# Editing a nanobody against archaeal Pcc1

The target was Pcc1, a small archaeal protein annotated as a transcription factor. The binding site lay mainly on its β-strands, with some helix and loop residues at the margins, and included both acidic side chains and several lysines.

Target sequence: MMCLEADERKGIAELKLSKAFYPPKIINNAIKQFKGVKITKKEANGYFHITMKCENSSAEKLALEFCNYVLASMKTSLI

The binder was a nanobody (VHH) of 122 residues, whose framework carried the binding loops CDR1, CDR2 and CDR3.

Starting sequence: QVQLQESGGGLVQAGGSLRLSCAVSGSISSIYIMGWYRQAPGKQREFVASIAKLGLTDYRDSVKGRFTISRDNAKNTVYLQMNSLKPEDTAVYYCNAAKFSERSPYDFDEYWGQGTQVTVSS

Computed backbone of the complex, before any changes:
């Protein structure tokens, strides 16, 4: 399960991703692939709490691209 | 640096309410999530609630519907409204904040308050 908030004026996106669905290795690798974007991950309460600070692109667009990358990685990767 | 100061703890009877406050000072612009954790004697520290910069919240299941986390940006203060308190809620409550690290785009620095005692009597 995923929740997403974005604010284009602040250049910030926030994601709450369930650890029951999203393996840590996939999330960690996705974070590494999004260079030029400051991404934090804090784990609590069975969720990854992710914040993206986006300086040169739409915050919402980058957050959706991140989610699409994660989903694609899950379909093609063994954990 | 970030400093966190909790207040609002105390002794209350079961069914009662308390509001905890966490005043934030220092280099606060990079803080992207704040929350509350608690620790009872002889137990591990456990998550209670969090609120991210844009307002996305999360709650431990056992407190949903009873506790509400909120933020007053003008005062740089995060609140935990605790209603319908139970003896099981007795613990030291700690404020927590995470900010982007100056050292790496992938890390964040974590800060903790000193804690405030909440005691719920039956």
């Amino acid at each position: 399960m995923m929740c997403l908030e974005a604010d284009e004026r602040k250049g910030i996106a926030e994601l709450k991703l369930s650890k029951a669905f999203y393996p840590p290795k996939i999330i960690n690798n996705a974070i590494k692939q999004f260079k030029g974007v400051k991404i934090t991950k804090k784990e609590a309460n069975g969720y990854f709490h992710i914040t993206m600070k986006c300086e040169n692109s739409s915050a919402e667009k980058l957050a959706l691209e991140f989610c699409n990358y994660v989903l694609a990685s899950m379909k093609t990767s063994l954990i | 640096q970030v400093q966190l100061q909790e207040s609002g703890g105390g002794l209350v009877q079961a069914g009662g309410s308390l509001r905890l406050s966490c005043a934030v000072s220092g280099s606060i612009s990079s803080i992207y999530i704040m929350g509350w954790y608690r620790q009872a004697p002889g137990k591990q520290r456990e998550f209670v609630a969090s609120i991210a910069k844009l307002g996305l919240t999360d709650y431990r299941d056992s407190v949903k519907g009873r506790f509400t986390i909120s933020r007053d940006n003008a005062k740089n203060t995060v609140y935990l409204q605790m209603n319908s308190l139970k003896p099981e809620d007795t613990a030291v409550y700690y404020c927590n904040a995470a900010k982007f690290s100056e050292r790496s785009p992938y890390d964040f620095d974590e800060y903790w308050g000193q804690g405030t005692q909440v005691t719920v009597s039956s």

All structures and binding outcomes described here were computed, and none was measured. Each variant was built on the best design so far, called the working design, and compared with it. Numbering is sequential along each chain and follows no antibody scheme.

## Variant 1: L54A

L54A was predicted to reduce affinity sharply. In CDR2, L54 had rested against target E5, A6, D7, I12 and E14, with a backbone hydrogen bond to E14. The variant could not be placed reliably on the target, probably because a methyl group covers too little of that surface.

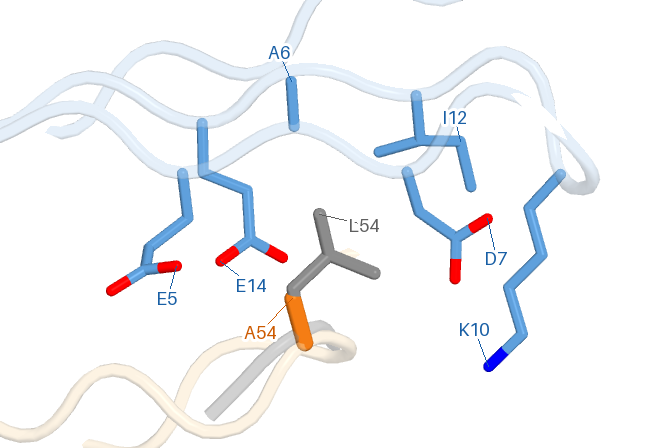
L54A laid onto the earlier pose, with the old side chain gray, the new one orange and target residues, including E5, D7, I12 and E14, blue. In every panel, a dashed line is a polar contact in that particular model; the text follows the consensus of the predictions, so the two can differ.

## Variant 2: E110P

When E110P was put into the binder, predicted affinity fell steeply. E110 in CDR3 had formed a salt bridge with target K42, and no dependable binding geometry emerged for the variant. Besides removing a charge, proline restricts the backbone and lacks an amide hydrogen, so it may have distorted the loop.

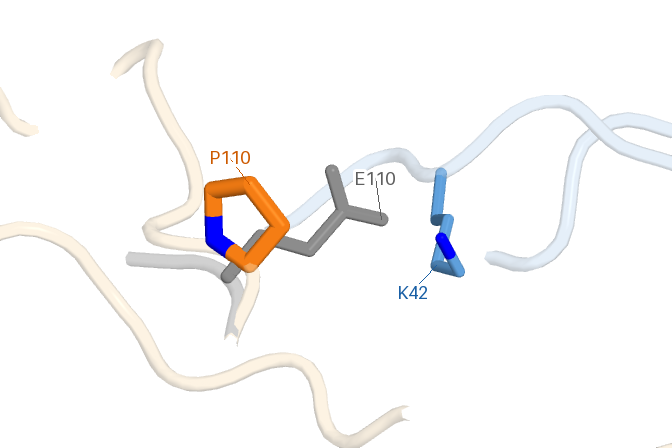
E110P laid onto the earlier pose, beside target K42.

## Variant 3: L56M

With L56M, modelled binding improved over the working design. L56 in CDR2 had touched target C3, E5 and E14; methionine kept these partners and also reached L4 and K16. Its longer, unbranched chain probably lay more easily across the strands. The edit was carried forward.

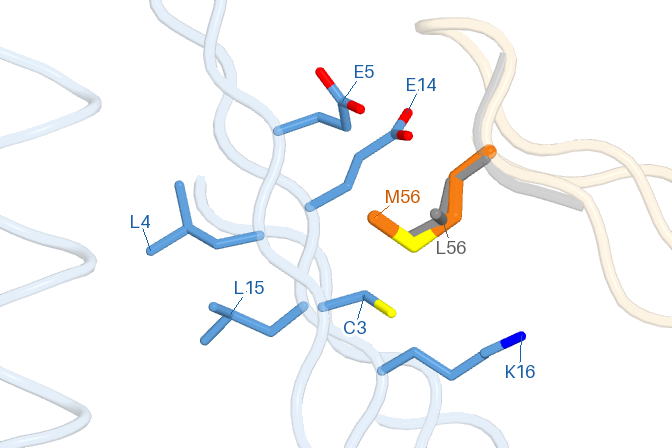
L56M with target C3, L4, E5, E14 and K16.

## Variant 4: Y32E/K53L/Y106H

Y32E/K53L/Y106H strengthened predicted binding. In CDR1, E32 stayed against target T51 but gave up the tyrosine's packing and hydrogen bond with T40. Binder L53 retained contact with target I12 and a backbone hydrogen bond to E14, while H106 in CDR3 still met target I31.

Elsewhere, binder I33 gained contact with target K42, and binder F108 with target T40. A less positive binder may have suited this lysine-rich site, although no single edit could be credited. All three entered the working design.

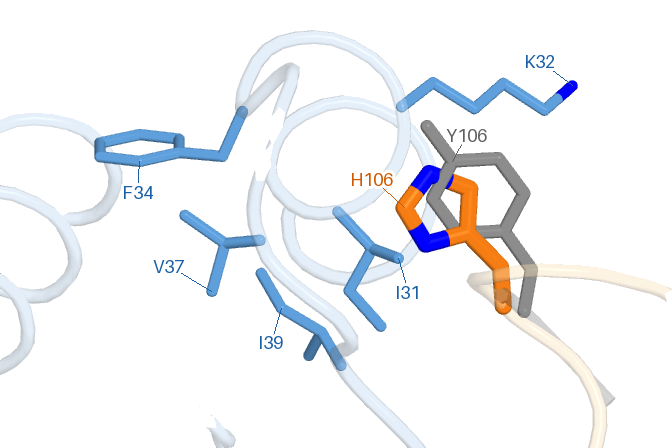
Y106H with target I31, K32 and I39.

## Variant 5: I33L/G55K/D58T

The prediction for I33L/G55K/D58T was severely impaired binding. Binder I33 had contacted target K42, and G55 had only grazed target E14. D58 in CDR2 had nestled among target K16, N45, Y47 and H49, forming a salt bridge to K16 and hydrogen bonds to N45 and H49. Disrupting that network was a plausible cause, but the variant's placement was uncertain and the edits could not be separated.

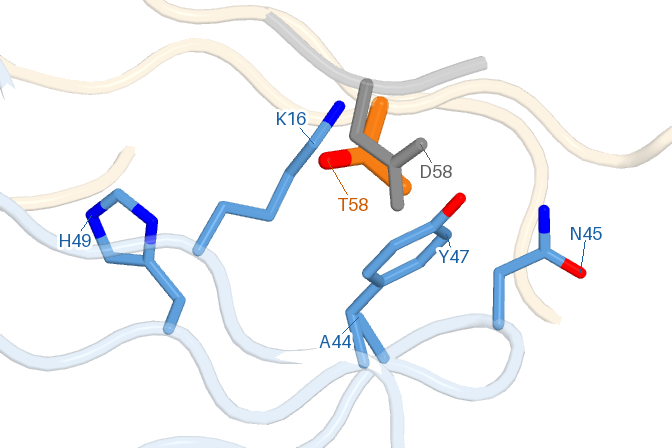
D58T with target K16, N45, Y47 and H49.

## Variant 6: H106M

H106M was computed to be strongly affinity-reducing. Methionine kept the contact with target I31 and added K32 on the same helix, but neighbouring binder P105 lost its main-chain hydrogen bond with target I39. A flat ring, as in histidine or tyrosine, may have supported this part of CDR3 better than a flexible chain.

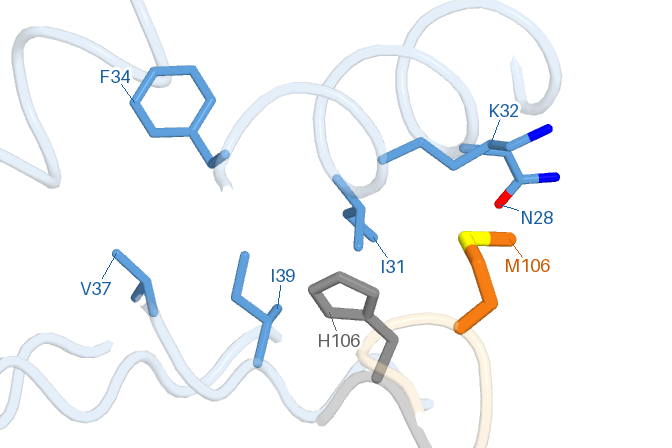
H106M with target N28, I31, K32 and I39.

## Variant 7: D58E

Once D58E was introduced, expected affinity dropped sharply. Glutamate preserved the charge that had paired with target K16, yet no trustworthy complex resulted. Its extra methylene probably pushed the carboxylate out of position for engaging target K16, N45 and H49 together.

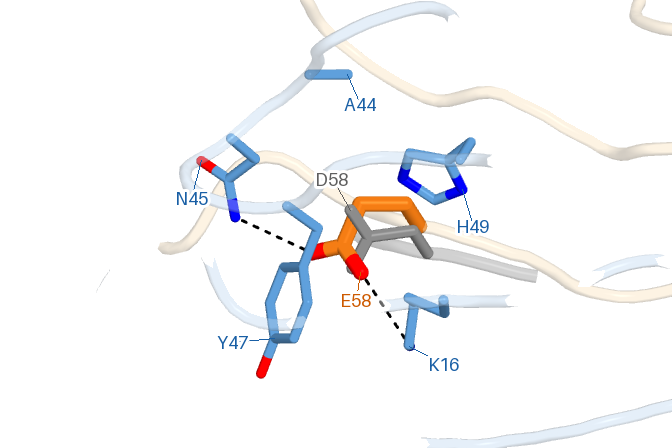
D58E with target K16, N45, Y47 and H49.

## Variant 8: F100D

With F100D, predicted binding improved greatly over the working design. F100 in CDR3 had lain against target K38, I39, T40, T51 and K53. Aspartate still touched K38, and formed a hydrogen bond to T40 and a salt bridge with K53.

Binder E32 also gained a salt bridge to target K53, and binder H106 a main-chain hydrogen bond with target K41. Binder I33 and P105 lost their respective links to target K42 and I39. A small anion seemed to suit this lysine-flanked patch better than a broad hydrophobic ring. The edit was kept.

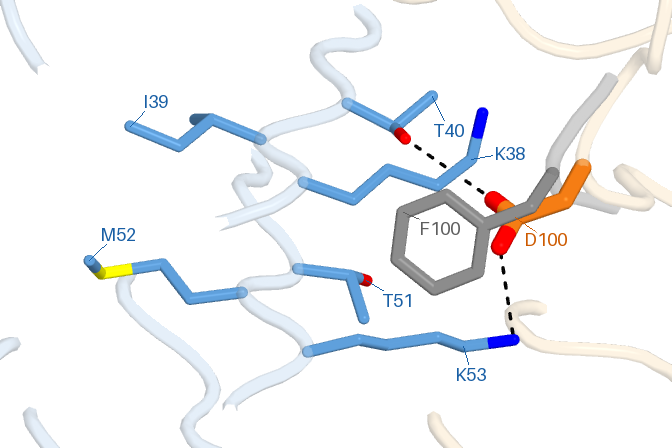
F100D with target K38, T40, T51 and K53.

## Variant 9: L54G

L54G greatly weakened modelled binding. Glycine preserved the backbone hydrogen bond to target E14 but none of leucine's packing. Other contacts shifted both ways: binder L53 met target I12, for example, while binder Y37 and H106 lost hydrogen bonds to target K42 and K41, respectively. The backbone bond alone was apparently insufficient.

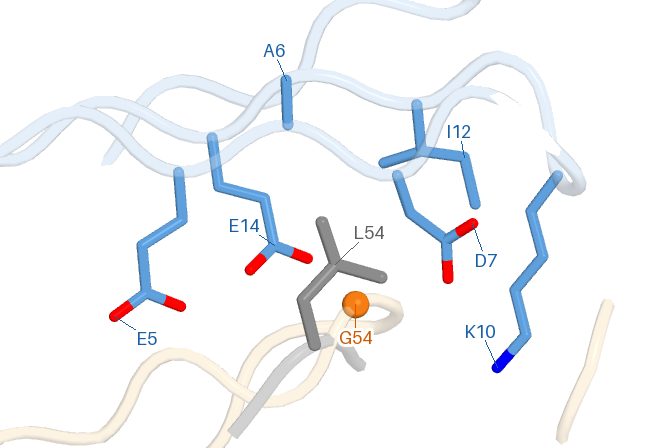
L54G with target E5, A6, D7, I12 and E14.

## Variant 10: F108R

The calculation for F108R indicated impaired binding. F108 in CDR3 had leaned on target T40, K41 and K42. Arginine made hydrogen bonds to target T40, T51 and the H49 backbone, but no longer touched K42. Those bonds may not have repaid the cost of stripping water from a positive charge near lysines.

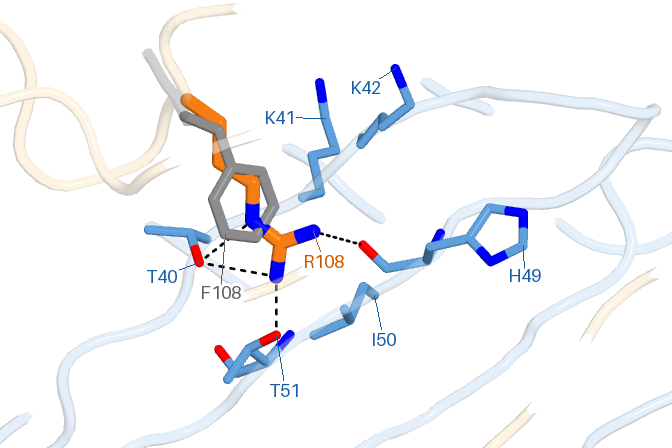
F108R with target T40, K41, K42, H49 and T51.

## Variant 11: D58A

D58A was predicted to be heavily affinity-reducing. Alanine could supply neither the salt bridge to target K16 nor a side-chain hydrogen bond to N45, and the binder found no convincing position. This single edit strengthened the inference that the aspartate anchored CDR2.

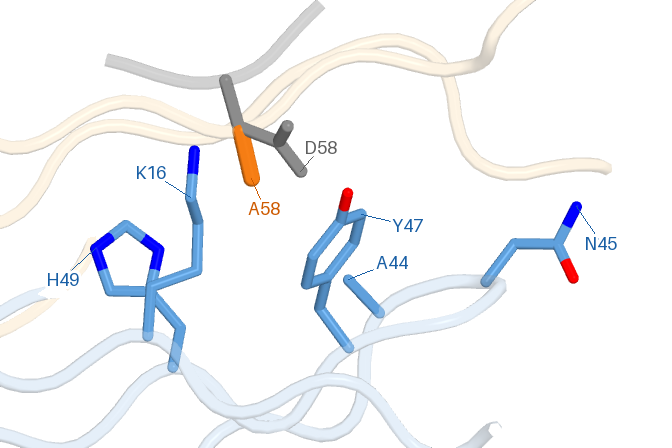
D58A with target K16, N45, Y47 and H49.

## Variant 12: E110S

When E110S was put into the binder, predicted affinity roughly held. Serine lost the salt bridge to target K42 and made no persistent contact, while binder I33 regained contact with that lysine. The bridge thus seemed dispensable, pointing to backbone distortion as the trouble with proline. The working design kept E110.

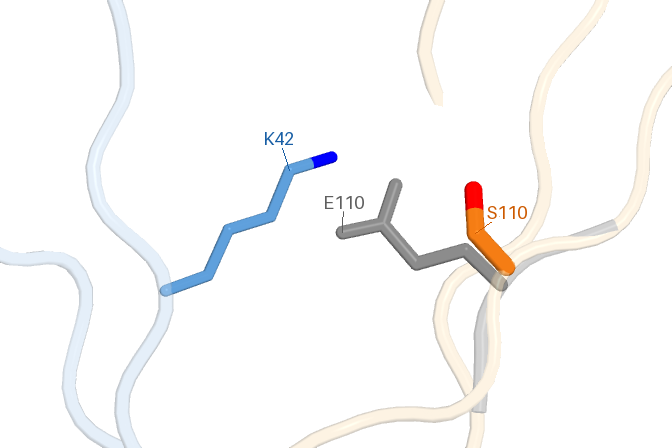
E110S beside target K42.

## Variant 13: Y59A

With Y59A, computed binding stayed about level with the working design. Both residues hydrogen-bonded to target N45 through the binder's backbone, which probably explained why the ring could be spared. The edit was not adopted.

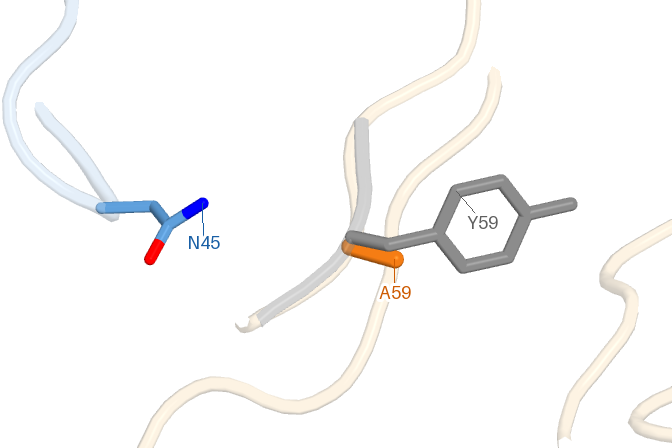
Y59A beside target N45.

## Variant 14: E32L/L54Y/D107S

E32L/L54Y/D107S markedly weakened predicted binding. Binder L32 touched target T40 and T51 but forfeited the salt bridge to K53. Y54 reached target K10 while losing E5 and A6, and binder position 107 remained peripheral. Hydrogen bonds from binder Y37 and H106 to target K42 and I39 also disappeared. Either the lost charge or the bulky tyrosine could have contributed.

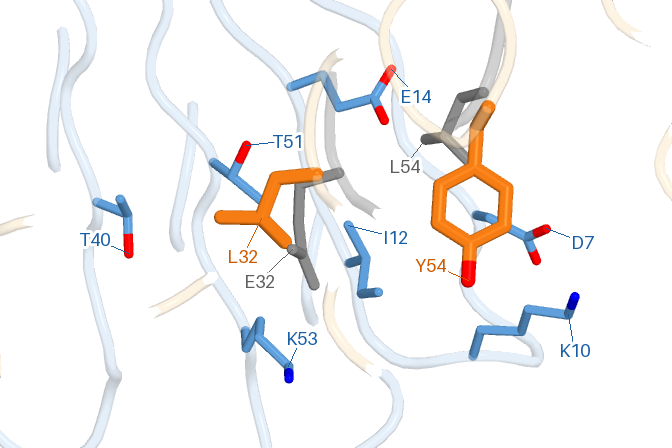
L54Y and E32L with target D7, K10, I12, E14, T40, T51 and K53.

## Variant 15: D58W

The modelled result for D58W was badly impaired binding. Tryptophan lay against target K16, Y47 and H49 and hydrogen-bonded to H49, but lacked the salt bridge to K16 and the bond to N45. Aromatic bulk appeared unable to replace a well-placed carboxylate.

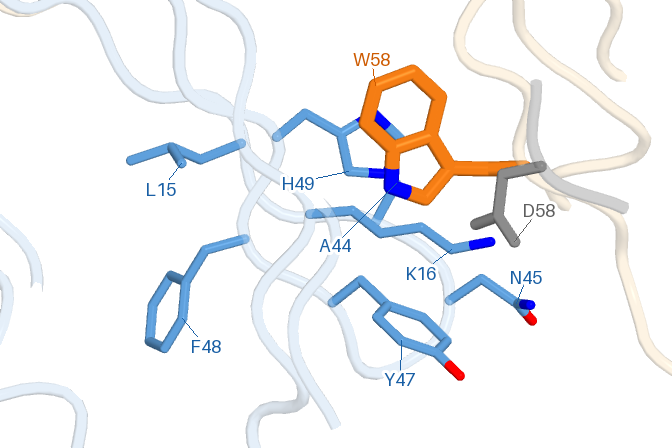
D58W with target K16, N45, Y47 and H49.

## Variant 16: T57V

T57V was predicted to be roughly affinity-neutral. This CDR2 position hydrogen-bonded to target K16 through its backbone, and the similarly shaped valine did likewise, suggesting that the hydroxyl mattered little. The working design retained T57.

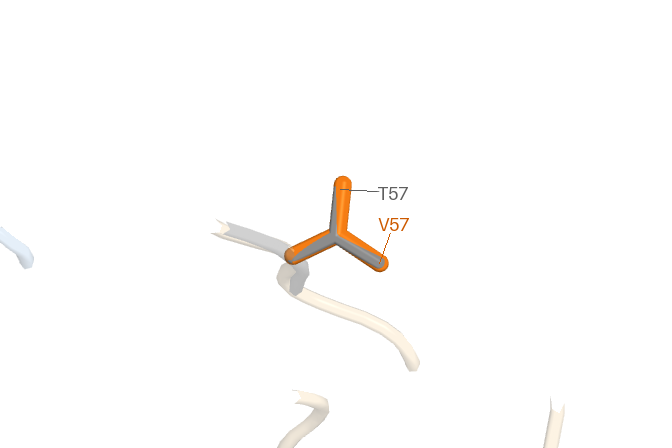
T57V, with no target residue near enough to be drawn.

## Variant 17: L54H

With L54H in the binder, expected affinity fell steeply. Histidine maintained contact with target D7, I12 and E14, including the backbone hydrogen bond, but lost E5 and A6, as tyrosine had. Leucine's branched aliphatic shape probably fitted this surface in a way that flat rings could not.

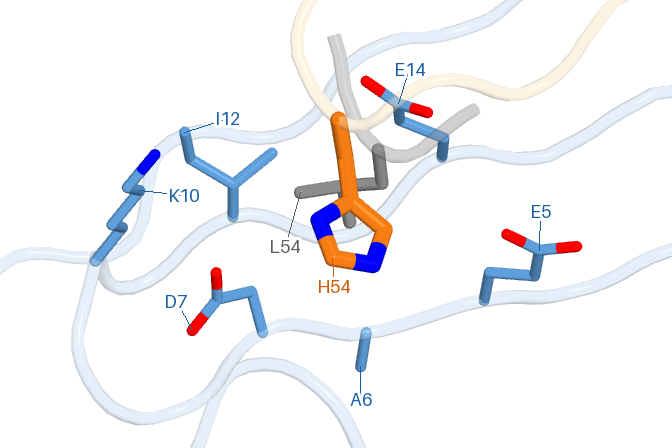
L54H with target E5, A6, D7, I12 and E14.

## Variant 18: M56Y/A98V/E110Q

With M56Y/A98V/E110Q, predicted binding deteriorated greatly relative to the working design. M56 had spanned target C3, L4, E5, E14 and K16, while binder A98 had brushed target K42 and E110 had paired with it. The new complex was too uncertain for its contacts to explain the loss. Since serine had been tolerated at 110, added bulk at 56 or 98 seemed the likelier cause.

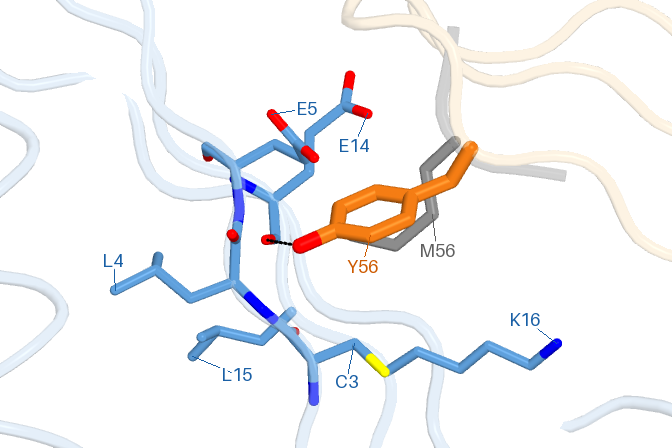
M56Y with target C3, L4, E5, E14 and K16.

## Variant 19: D58S/D107P/F108L

D58S/D107P/F108L severely weakened computed binding. S58 kept only a hydrogen bond to target N45, P107 made no lasting contact, and L108 touched target T40 but no longer K41 or K42. Binder D100 traded its bond to target T40 for a salt bridge to K38, and H106 lost its links to target I31 and I39. Removing D58 might have sufficed, but CDR3 was disturbed too.

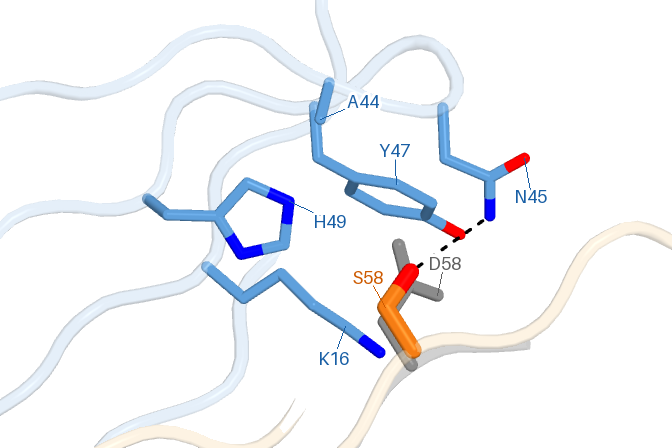
D58S with target K16, N45, Y47 and H49.

## The final design

The best design combined Y32E/K53L/L56M/F100D/Y106H, accumulated in variants 3, 4 and 8. It was predicted to bind far better than the starting nanobody, and its interface was modelled with confidence.

Final sequence: QVQLQESGGGLVQAGGSLRLSCAVSGSISSIEIMGWYRQAPGKQREFVASIALLGMTDYRDSVKGRFTISRDNAKNTVYLQMNSLKPEDTAVYYCNAAKDSERSPHDFDEYWGQGTQVTVSS

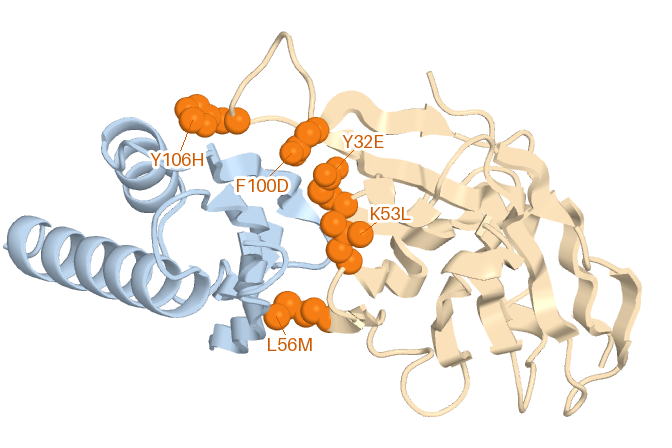
The final complex, with the target pale blue, the binder pale orange and side chains that differ from the start as orange spheres.

## What Pcc1 wants from a binder

The predictions favored an interface anchored by CDR2, with leucine at binder position 54 against target E5, A6, D7, I12 and E14, and aspartate at 58 engaging target K16 and N45. Every variant that altered either fared far worse. Between them, flexible methionine at 56 was preferred to leucine. Binder positions 57 and 59 bonded through their backbones and tolerated the substitutions tried.

Along the target's lysine-rich strands, the predictions favored acidic partners, most clearly aspartate at binder position 100. Glutamate at 32 shared target K53 with it, although that edit was never tested alone. In CDR3, histidine was preferred to methionine at 106, and phenylalanine to arginine at 108.

The predictions argued against very small residues or rings at 54, even a conservative change at 58, and proline at 110, where serine was acceptable. Extra contacts alone did not ensure better predicted binding; the shape and charge of the side chain making them appeared to matter more.